Interviewer: The target is molt-inhibiting hormone from the crab Cancer pagurus: RVINDDCPNLIGNRDLYKKVEWICEDCSNIFRNTGMATLCRKNCFFNEDFLWCVYATERTEEMSQLRQWVGILGAGRE
The starting binder is an antibody Fv: VH: QVQLVQSGAEVKKPGASVKVSCKASGYIFKIFRMHWVRQAPGQGLEWMGYIFPYFDDIKYNEKFKGKATMTSDTSASTAYMELSSLRSDDTAVYYCARISVGDPGALAYWGQGTTVTVSS VL: DIVMTQSPSTLSASVGDRVTITCKASQSISSNLAWYQQKPGKAPKLLISDASTLRSGVPSRFSGSGSGTEFTLTISSLQPDDFATYFCQQYYSEPWTFGQGTKLEIK

A model of the two together, with the target as the first chain:
């Protein structure tokens, strides 16, 4: 897996990054969309393609947890 | 399918304020930014900024800071833009717009536009 | 801010003509460029994204090319419905900016 350096708080949180990023990989594989995983990871998951992938992979019950993890990974963003 | 329906035309005097609404349907409102774009009479398009309801994130083009205030009501699937201290050069058509999935910068869906006219 | 410069400002052409509209960015924007068509009293309509990707429902006579700083929109055989104003837009960096437009008129 490619580690995305858009996340300011990645060090010490690589386990969270991998859990969140898996949604992007799953989405890309299911929909066979060239480049979707890259779009999904952009800006440390603060983007529409990530959120759409959460819905498209039927993980909406995890939304509260995912929001917390994305918040942790993106801490220090301005 | 995806629809953005804006509030009607407004005629205002200088110094007043106006609040334009953009009601969305056909998609999950909170997971997409709503962008605002203005077009003065006979002029080009200017990106004003966005509100991103899911992340509670608002970004203004610096040109419009202090002039525009963007808000949303997720329960009503509606975005709002308020323009304050109106001047004649605020006369324009104001559009709300949304991107398409897989295309993060191109505005695929547009409201019909709201004409704001500022005159004495 | 990235300045987008379109040329020409006005273009006169006849039905059946091939036309090309150019958009130049003040710095590299990679391929993060969209083209819009706008008719009087109407909202802009997205034609092309990512410099060359034709949107669903847009006639194949429209095509886009370019990367970096120079981009073109080409209409291979003009139809009556194509007389409108065309805008390019960069989305490489915020603020997003548009070209000033090219008005395509009937000769």
């Amino acid at each position: 897996r490619v580690i995305n350096d858009d996340c300011p708080n990645l060090i010490g949180n690589r386990d969270l990054y991998k859990k969140v990023e898996w949604i992007c990989e799953d989405c890309s594989n299911i929909f066979r969309n060239t480049g979707m995983a890259t779009l999904c990871r952009k800006n440390c998951f603060f983007n529409e393609d990530f959120l759409w992938c959460v819905y498209a992979t039927e993980r909406t019950e995890e939304m509260s947890q995912l929001r917390q993890w994305v918040g942790i990974l993106g801490a220090g963003r301005e | 399918q995806v629809q953005l329906v804006q509030s009607g035309a407004e005629v205002k005097k200088p110094g007043a304020s106006v609040k334009v609404s953009c009601k969305a349907s056909g998609y999950i409102f909170k997971i997409f930014r709503m962008h605002w774009v203005r077009q003065a009479p006979g002029q080009g398009l200017e990106w004003m900024g966005y509100i991103f309801p899911y992340f509670d994130d608002i970004k203004y083009n610096e040109k419009f800071k202090g002039k525009a205030t963007m808000t949303s009501d997720t329960s009503a699937s509606t975005a709002y833009m308020e323009l304050s201290s109106l001047r004649s050069d605020d006369t324009a058509v104001y559009y709300c717009a949304r991107i398409s999935v897989g295309d993060p910068g191109a505005l695929a869906y547009w409201g019909q536009g709201t004409t704001v006219t500022v005159s004495s | 801010d990235i300045v987008m410069t379109q040329s020409p400002s006005t273009l006169s052409a006849s039905v059946g003509d091939r036309v090309t509209i150019t958009c130049k960015a003040s710095q590299s924007i990679s391929s993060n460029l969209a083209w819009y068509q706008q008719k009087p009293g109407k909202a802009p309509k997205l034609l092309i994204s990512d410099a060359s990707t034709l949107r669903s429902g847009v006639p194949s006579r429209f095509s886009g090319s370019g990367s970096g700083t120079e981009f073109t929109l080409t209409i291979s055989s003009l139809q009556p419905d194509d007389f409108a104003t065309y805008f390019c837009q960069q989305y490489y960096s915020e603020p997003w900016t548009f070209g000033q437009g090219t008005k395509l008129e009937i000769k």
Where do they meet?

Designer: The structures and binding effects here are all predictions, not experimental findings. Numbering runs sequentially along each chain, with no antibody scheme. The VH loops cover a largely helical site, where the target's acidic Glu48 and Asp49 lie beside a hydrophobic surface formed by Phe46, Leu51, Trp52, Tyr55 and Met63, with Arg67 nearby. The starting design is our reference until a trial improves on it.

Interviewer: Does VH I99R make the binder stick better?

Designer: No, predicted binding stays roughly where it was. In CDR-H3, Ile99 rests against target Glu48. Arginine keeps that contact and adds salt bridges to target Glu48 and Asp49, but the cost of stripping water from these charges may cancel the benefit.

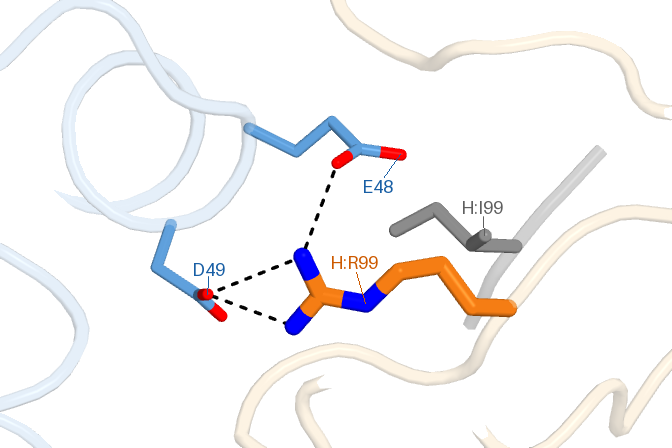
VH I99R beside target Glu48 and Asp49, with the old side chain gray, the new one orange and target residues blue. Dashes in these pictures mark polar contacts in a single prediction; some don't hold up in repeat predictions, and the text doesn't count them.

Interviewer: Does the VL N32E variant hold on more tightly?

Designer: Seemingly not; its modelled grip loosens sharply. Asn32, in CDR-L1, has no stable contact with the target, and with glutamate the binder cannot be placed reliably. Extra negative charge may suit an acidic site poorly, but the contacts don't explain the loss.

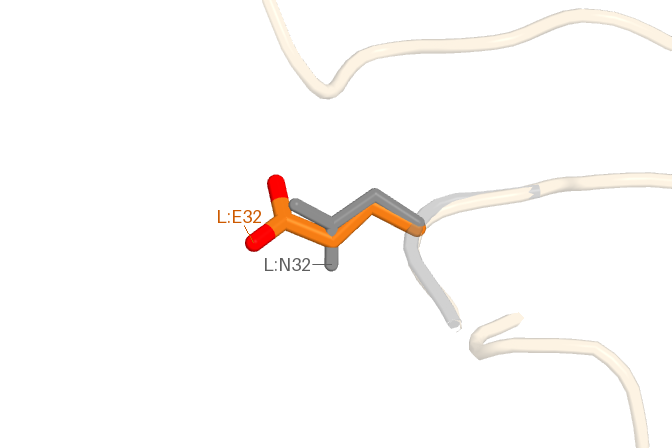
VL N32E, with the old binder laid onto the new pose and no target residue close enough to draw.

Interviewer: Does VH V101F weaken or strengthen the grip?

Designer: It is predicted to weaken it greatly. Val101 in CDR-H3 sits against target Trp52, whereas the phenylalanine variant has no dependable pose. The ring may be too bulky for that space.

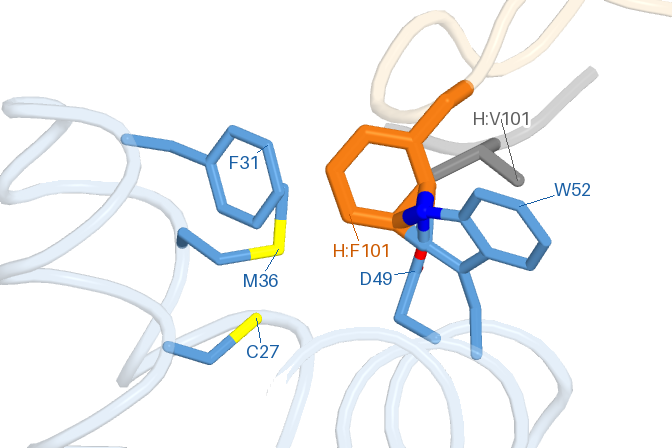
VH V101F with target Phe31, Met36, Asp49 and Trp52.

Interviewer: What does VH F55W do to binding?

Designer: Nothing notable; computed binding holds steady. Phe55 in CDR-H2 touches target Phe46 and Leu51. Tryptophan keeps the first and exchanges the second for target Arg67 and Val70, apparently an even trade.

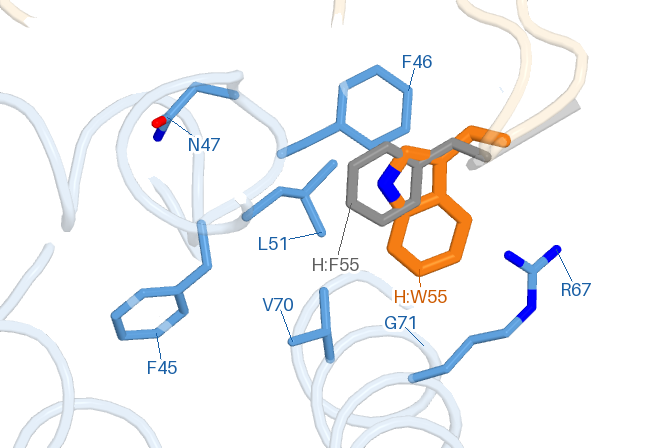
VH F55W with target Phe46, Leu51, Arg67 and Val70.

Interviewer: Does VH I28F improve binding?

Designer: No, the prediction hardly moves. Either side chain at this CDR-H1 position leans on target Tyr55, so an aromatic ring seems to offer little over isoleucine.

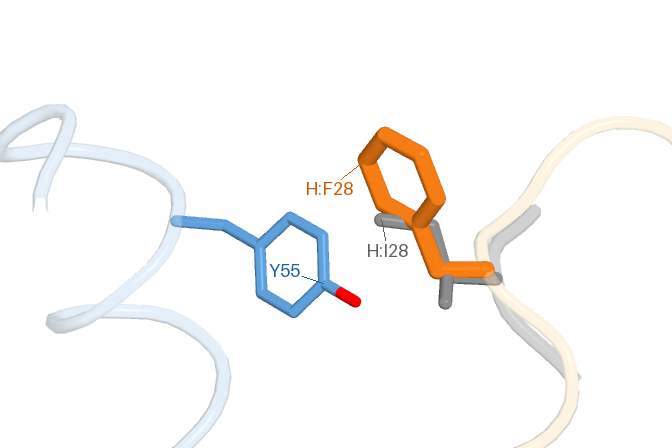
VH I28F beside target Tyr55.

Interviewer: Do VH I28V and Y54D together tighten the hold?

Designer: Seemingly not; the predicted hold loosens. VH Val28 still reaches target Tyr55. In CDR-H2, Asp54 forms a salt bridge with target Arg67 but gives up tyrosine's packing and hydrogen bonds with target Met63 and Arg67. VH Lys30 also comes near that arginine's like charge. Those changes plausibly outweigh the bridge, though neither mutation is isolated.

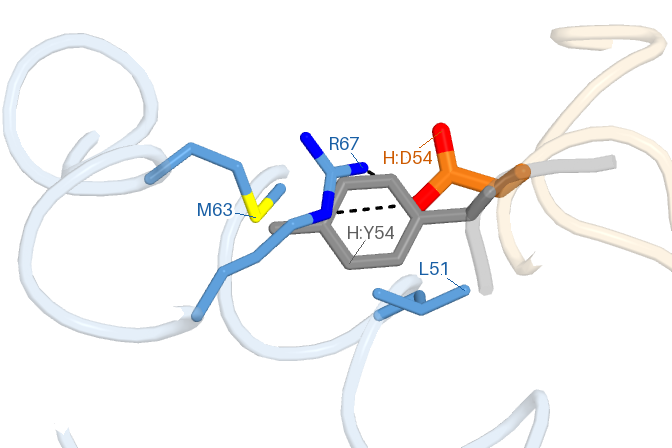
VH Y54D with target Leu51, Met63 and Arg67.

Interviewer: Is the grip stronger or weaker with VH K30Y?

Designer: Much weaker, as modelled. Lys30 in CDR-H1 only grazes target Tyr55, yet tyrosine leaves the binder's placement uncertain. So faint a contact doesn't account for the drop.

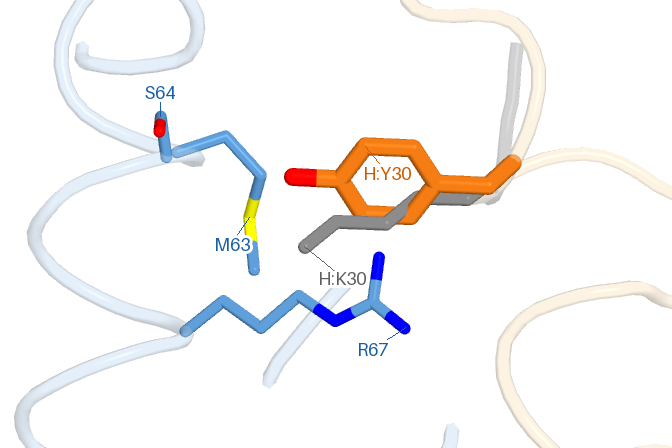
VH K30Y, with the old binder laid onto the new pose, near target Met63, Ser64 and Arg67.

Interviewer: What do VH F32K and V101L do together?

Designer: They weaken predicted binding severely. Phe32 in CDR-H1 normally lies against target Glu48, and VH Val101 against target Trp52; the variant has no trustworthy pose. Losing the ring, reshaping the aliphatic side chain, or both could be responsible.

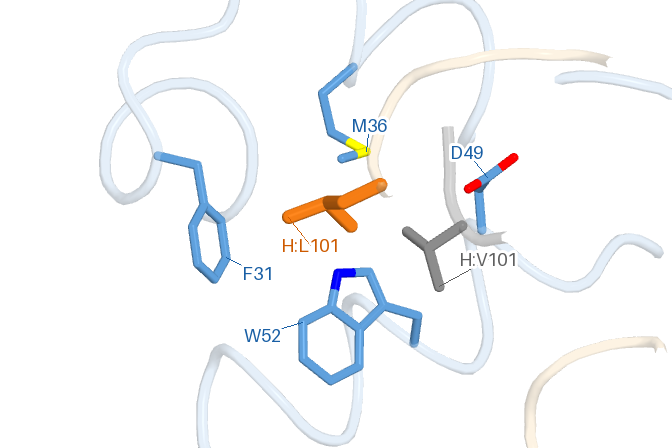
VH V101L with target Phe31, Met36, Asp49 and Trp52.

Interviewer: Does VH V101I make the binder stick better?

Designer: Yes, it slightly improves predicted binding and becomes the reference. Isoleucine keeps valine's contact with target Trp52 and also reaches target Glu48 and Asp49. It branches next to the backbone as valine does, so its extra carbon probably fills space without upsetting the fit.

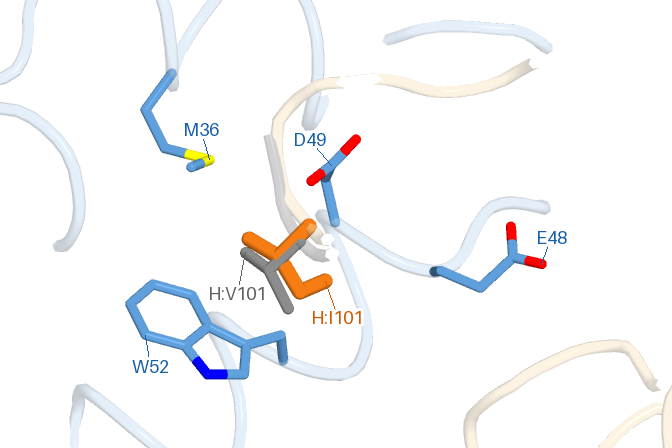
VH V101I with target Met36, Glu48, Asp49 and Trp52.

Interviewer: Does adding VH I31W give a tighter hold?

Designer: Seemingly not; the computed grip stays similar. Ile31 in CDR-H1 touches target Leu51, Trp52 and Tyr55. Tryptophan trades target Trp52 for Thr60 and Met63, while other contacts disappear, including the salt bridge from VH Asp56 to target Arg67. Gains and losses appear to balance.

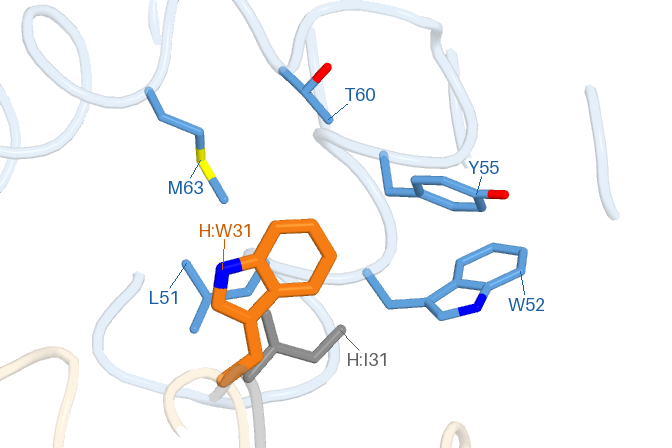
VH I31W with target Leu51, Trp52, Tyr55, Thr60 and Met63.

Interviewer: Does VH R33K weaken or strengthen the grip?

Designer: It weakens the predicted grip. Arg33 in CDR-H1 holds target Glu48 through packing, a backbone hydrogen bond and a salt bridge. Lysine retains the first two but loses the bridge, suggesting that arginine's reach and broad charged tip matter beyond charge alone.

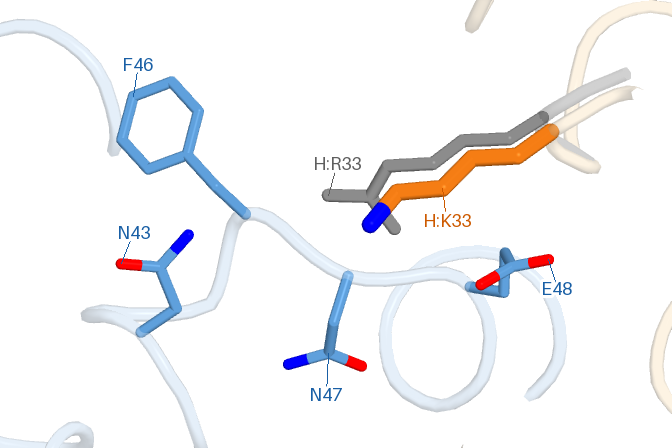
VH R33K with target Asn43, Phe46, Asn47 and Glu48.

Interviewer: What happens with VH R33A and I101V?

Designer: Computed binding falls steeply, and no reliable pose emerges. Alanine cannot form the salt bridge to target Glu48, and valine undoes the earlier gain. Since that gain is slight, I suspect the missing arginine, though R33A does not appear alone.

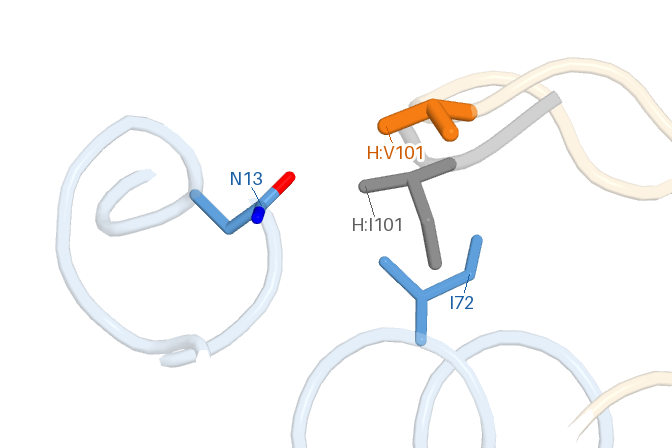
VH I101V, with the old binder laid onto the new pose, near target Asn13 and Ile72.

Interviewer: Do VH R33N and F52K help the binder stick?

Designer: No, they make predicted binding far worse, with no clear placement on the target. Asparagine lacks the charge that pairs with target Glu48, and lysine replaces a CDR-H2 ring lying against target Asn47, Glu48 and Leu51. Either loss could matter.

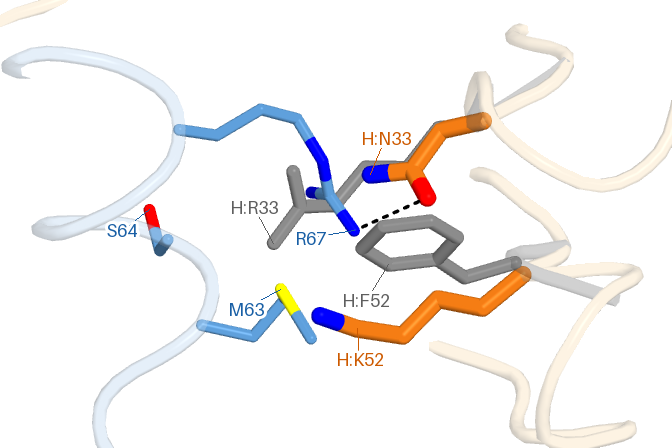
VH F52K and R33N, with the old binder laid onto the new pose, near target Met63, Ser64 and Arg67.

Interviewer: Does the variant with VH F52H and I101M hold more tightly?

Designer: Seemingly not; its modelled grip is far looser and its pose doubtful. Histidine offers a smaller, more polar ring to target Leu51, and methionine a more flexible, unbranched chain to target Trp52. Both might spoil the packing, but their effects cannot be separated.

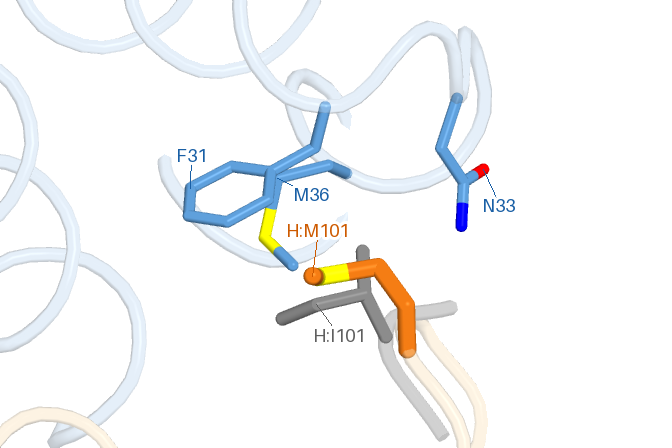
VH I101M, with the old binder laid onto the new pose, near target Phe31, Asn33 and Met36.

Interviewer: Does VH F32R strengthen or weaken the grip?

Designer: It weakens it greatly in the prediction. Arginine keeps phenylalanine's contact with target Glu48 and adds a salt bridge to it. However, VH Ile31 loses target Trp52, and VH Tyr54 loses target Met63. The original ring may help position the surrounding loops.

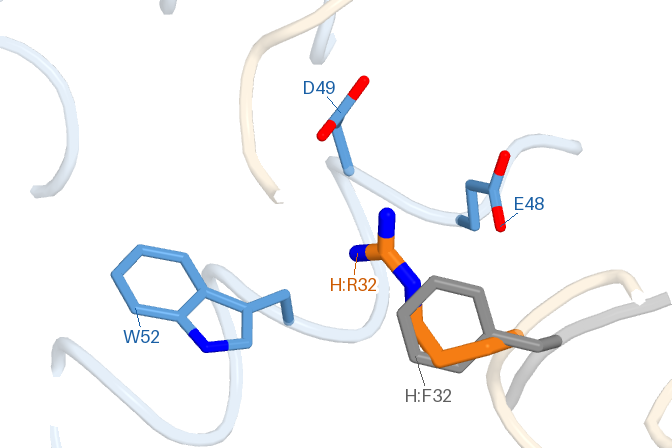
VH F32R with target Glu48, Asp49 and Trp52.

Interviewer: What do VH F52K and I101N do to binding?

Designer: They are expected to weaken it drastically, and the pose is unresolved. Hydrophobic side chains that meet target Leu51 and Trp52 become charged and polar respectively, probably a poor match for that surface. Neither can be singled out.

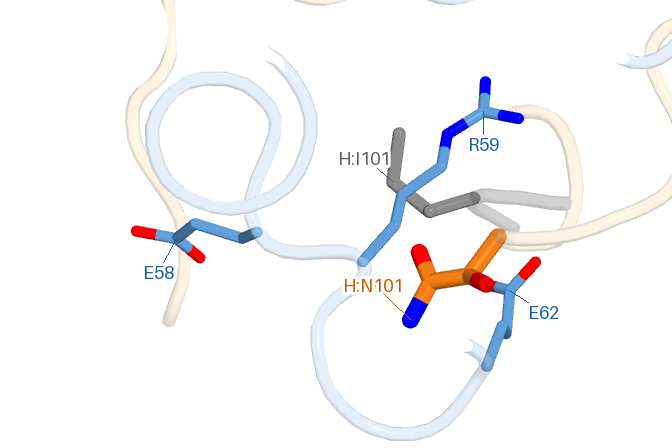
VH I101N, with the old binder laid onto the new pose, near target Glu58, Arg59 and Glu62.

Interviewer: Does VH Y54F make the binder stick better?

Designer: Yes, it improves predicted binding and joins V101I in the reference. Removing the hydroxyl sacrifices a hydrogen bond to the backbone of target Met63, but the ring keeps target Leu51 and Met63 and now also lies against Arg67. VH Phe55 gains target Val70. Freed from that bond, the ring may settle more snugly.

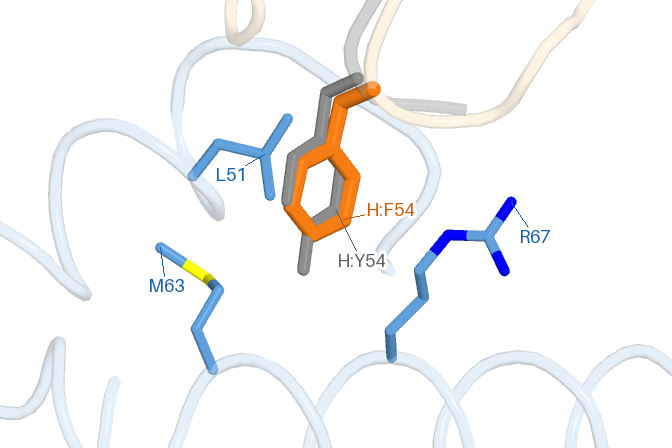
VH Y54F with target Leu51, Met63 and Arg67.

Interviewer: Do VH D57Y and I99R together tighten the hold?

Designer: Seemingly yes; the computed grip is tighter, and both enter the reference. Asp57 in CDR-H2 has no lasting target contact, whereas tyrosine rests on target Phe46. VH Arg99 again adds salt bridges to target Glu48 and Asp49. I99R alone changes little in the starting design, which hints at a role for tyrosine, but the background differs and the credit belongs to the pair.

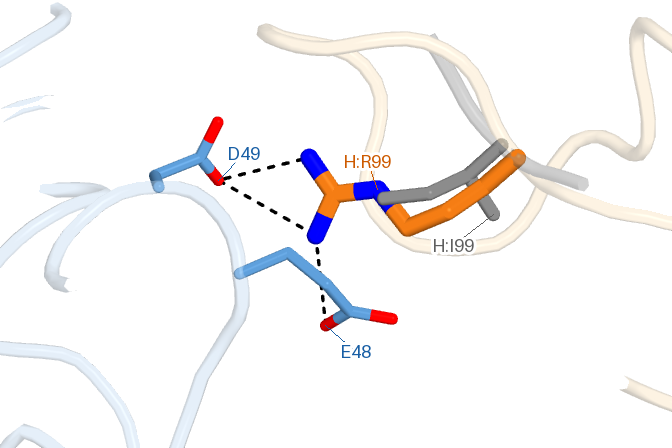
VH I99R beside target Glu48 and Asp49.

Interviewer: Which design comes out best overall?

Designer: The one carrying VH Y54F, D57Y, I99R and V101I, with VL unchanged. It is predicted to bind far better than the start, with moderate confidence in its interface. Its sequence is: VH: QVQLVQSGAEVKKPGASVKVSCKASGYIFKIFRMHWVRQAPGQGLEWMGYIFPFFDYIKYNEKFKGKATMTSDTSASTAYMELSSLRSDDTAVYYCARRSIGDPGALAYWGQGTTVTVSS VL: DIVMTQSPSTLSASVGDRVTITCKASQSISSNLAWYQQKPGKAPKLLISDASTLRSGVPSRFSGSGSGTEFTLTISSLQPDDFATYFCQQYYSEPWTFGQGTKLEIK

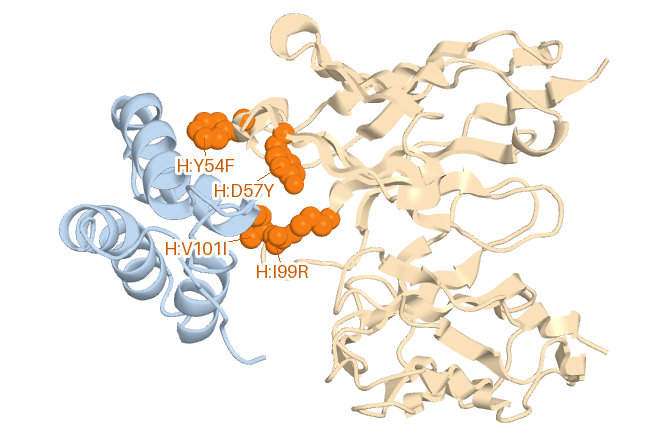
The whole final complex, target pale blue and binder pale orange, with side chains that differ from the start as orange spheres.

Interviewer: So what does this target want from a binder?

Designer: The predictions favor precisely placed positive charge amid hydrophobic packing. Target Glu48 prefers arginine to lysine at VH 33, with VH Phe32 and Phe52 alongside. VH Arg99 bridges both target Glu48 and Asp49, though a gain appears only together with VH Tyr57, and the VH Gly102 backbone hydrogen-bonds to target Asp49.

Target Trp52 suits a compact, branched side chain at VH 101, isoleucine slightly more than valine. Aromatic rings at VH 54, 55 and 57 cover target Phe46, Leu51, Met63 and Val70, with phenylalanine preferred at VH 54. VH 28, 31 and 55 tolerate larger aromatics without clear benefit.

The predictions argue against phenylalanine at VH 101, replacing VH Arg33 or Phe32, and the combinations that make VH 52 polar. They also disfavor VH K30Y and VL N32E, although those positions scarcely meet the target. Even on this acidic patch, a new salt bridge does not guarantee better predicted binding, especially when nearby packing is lost.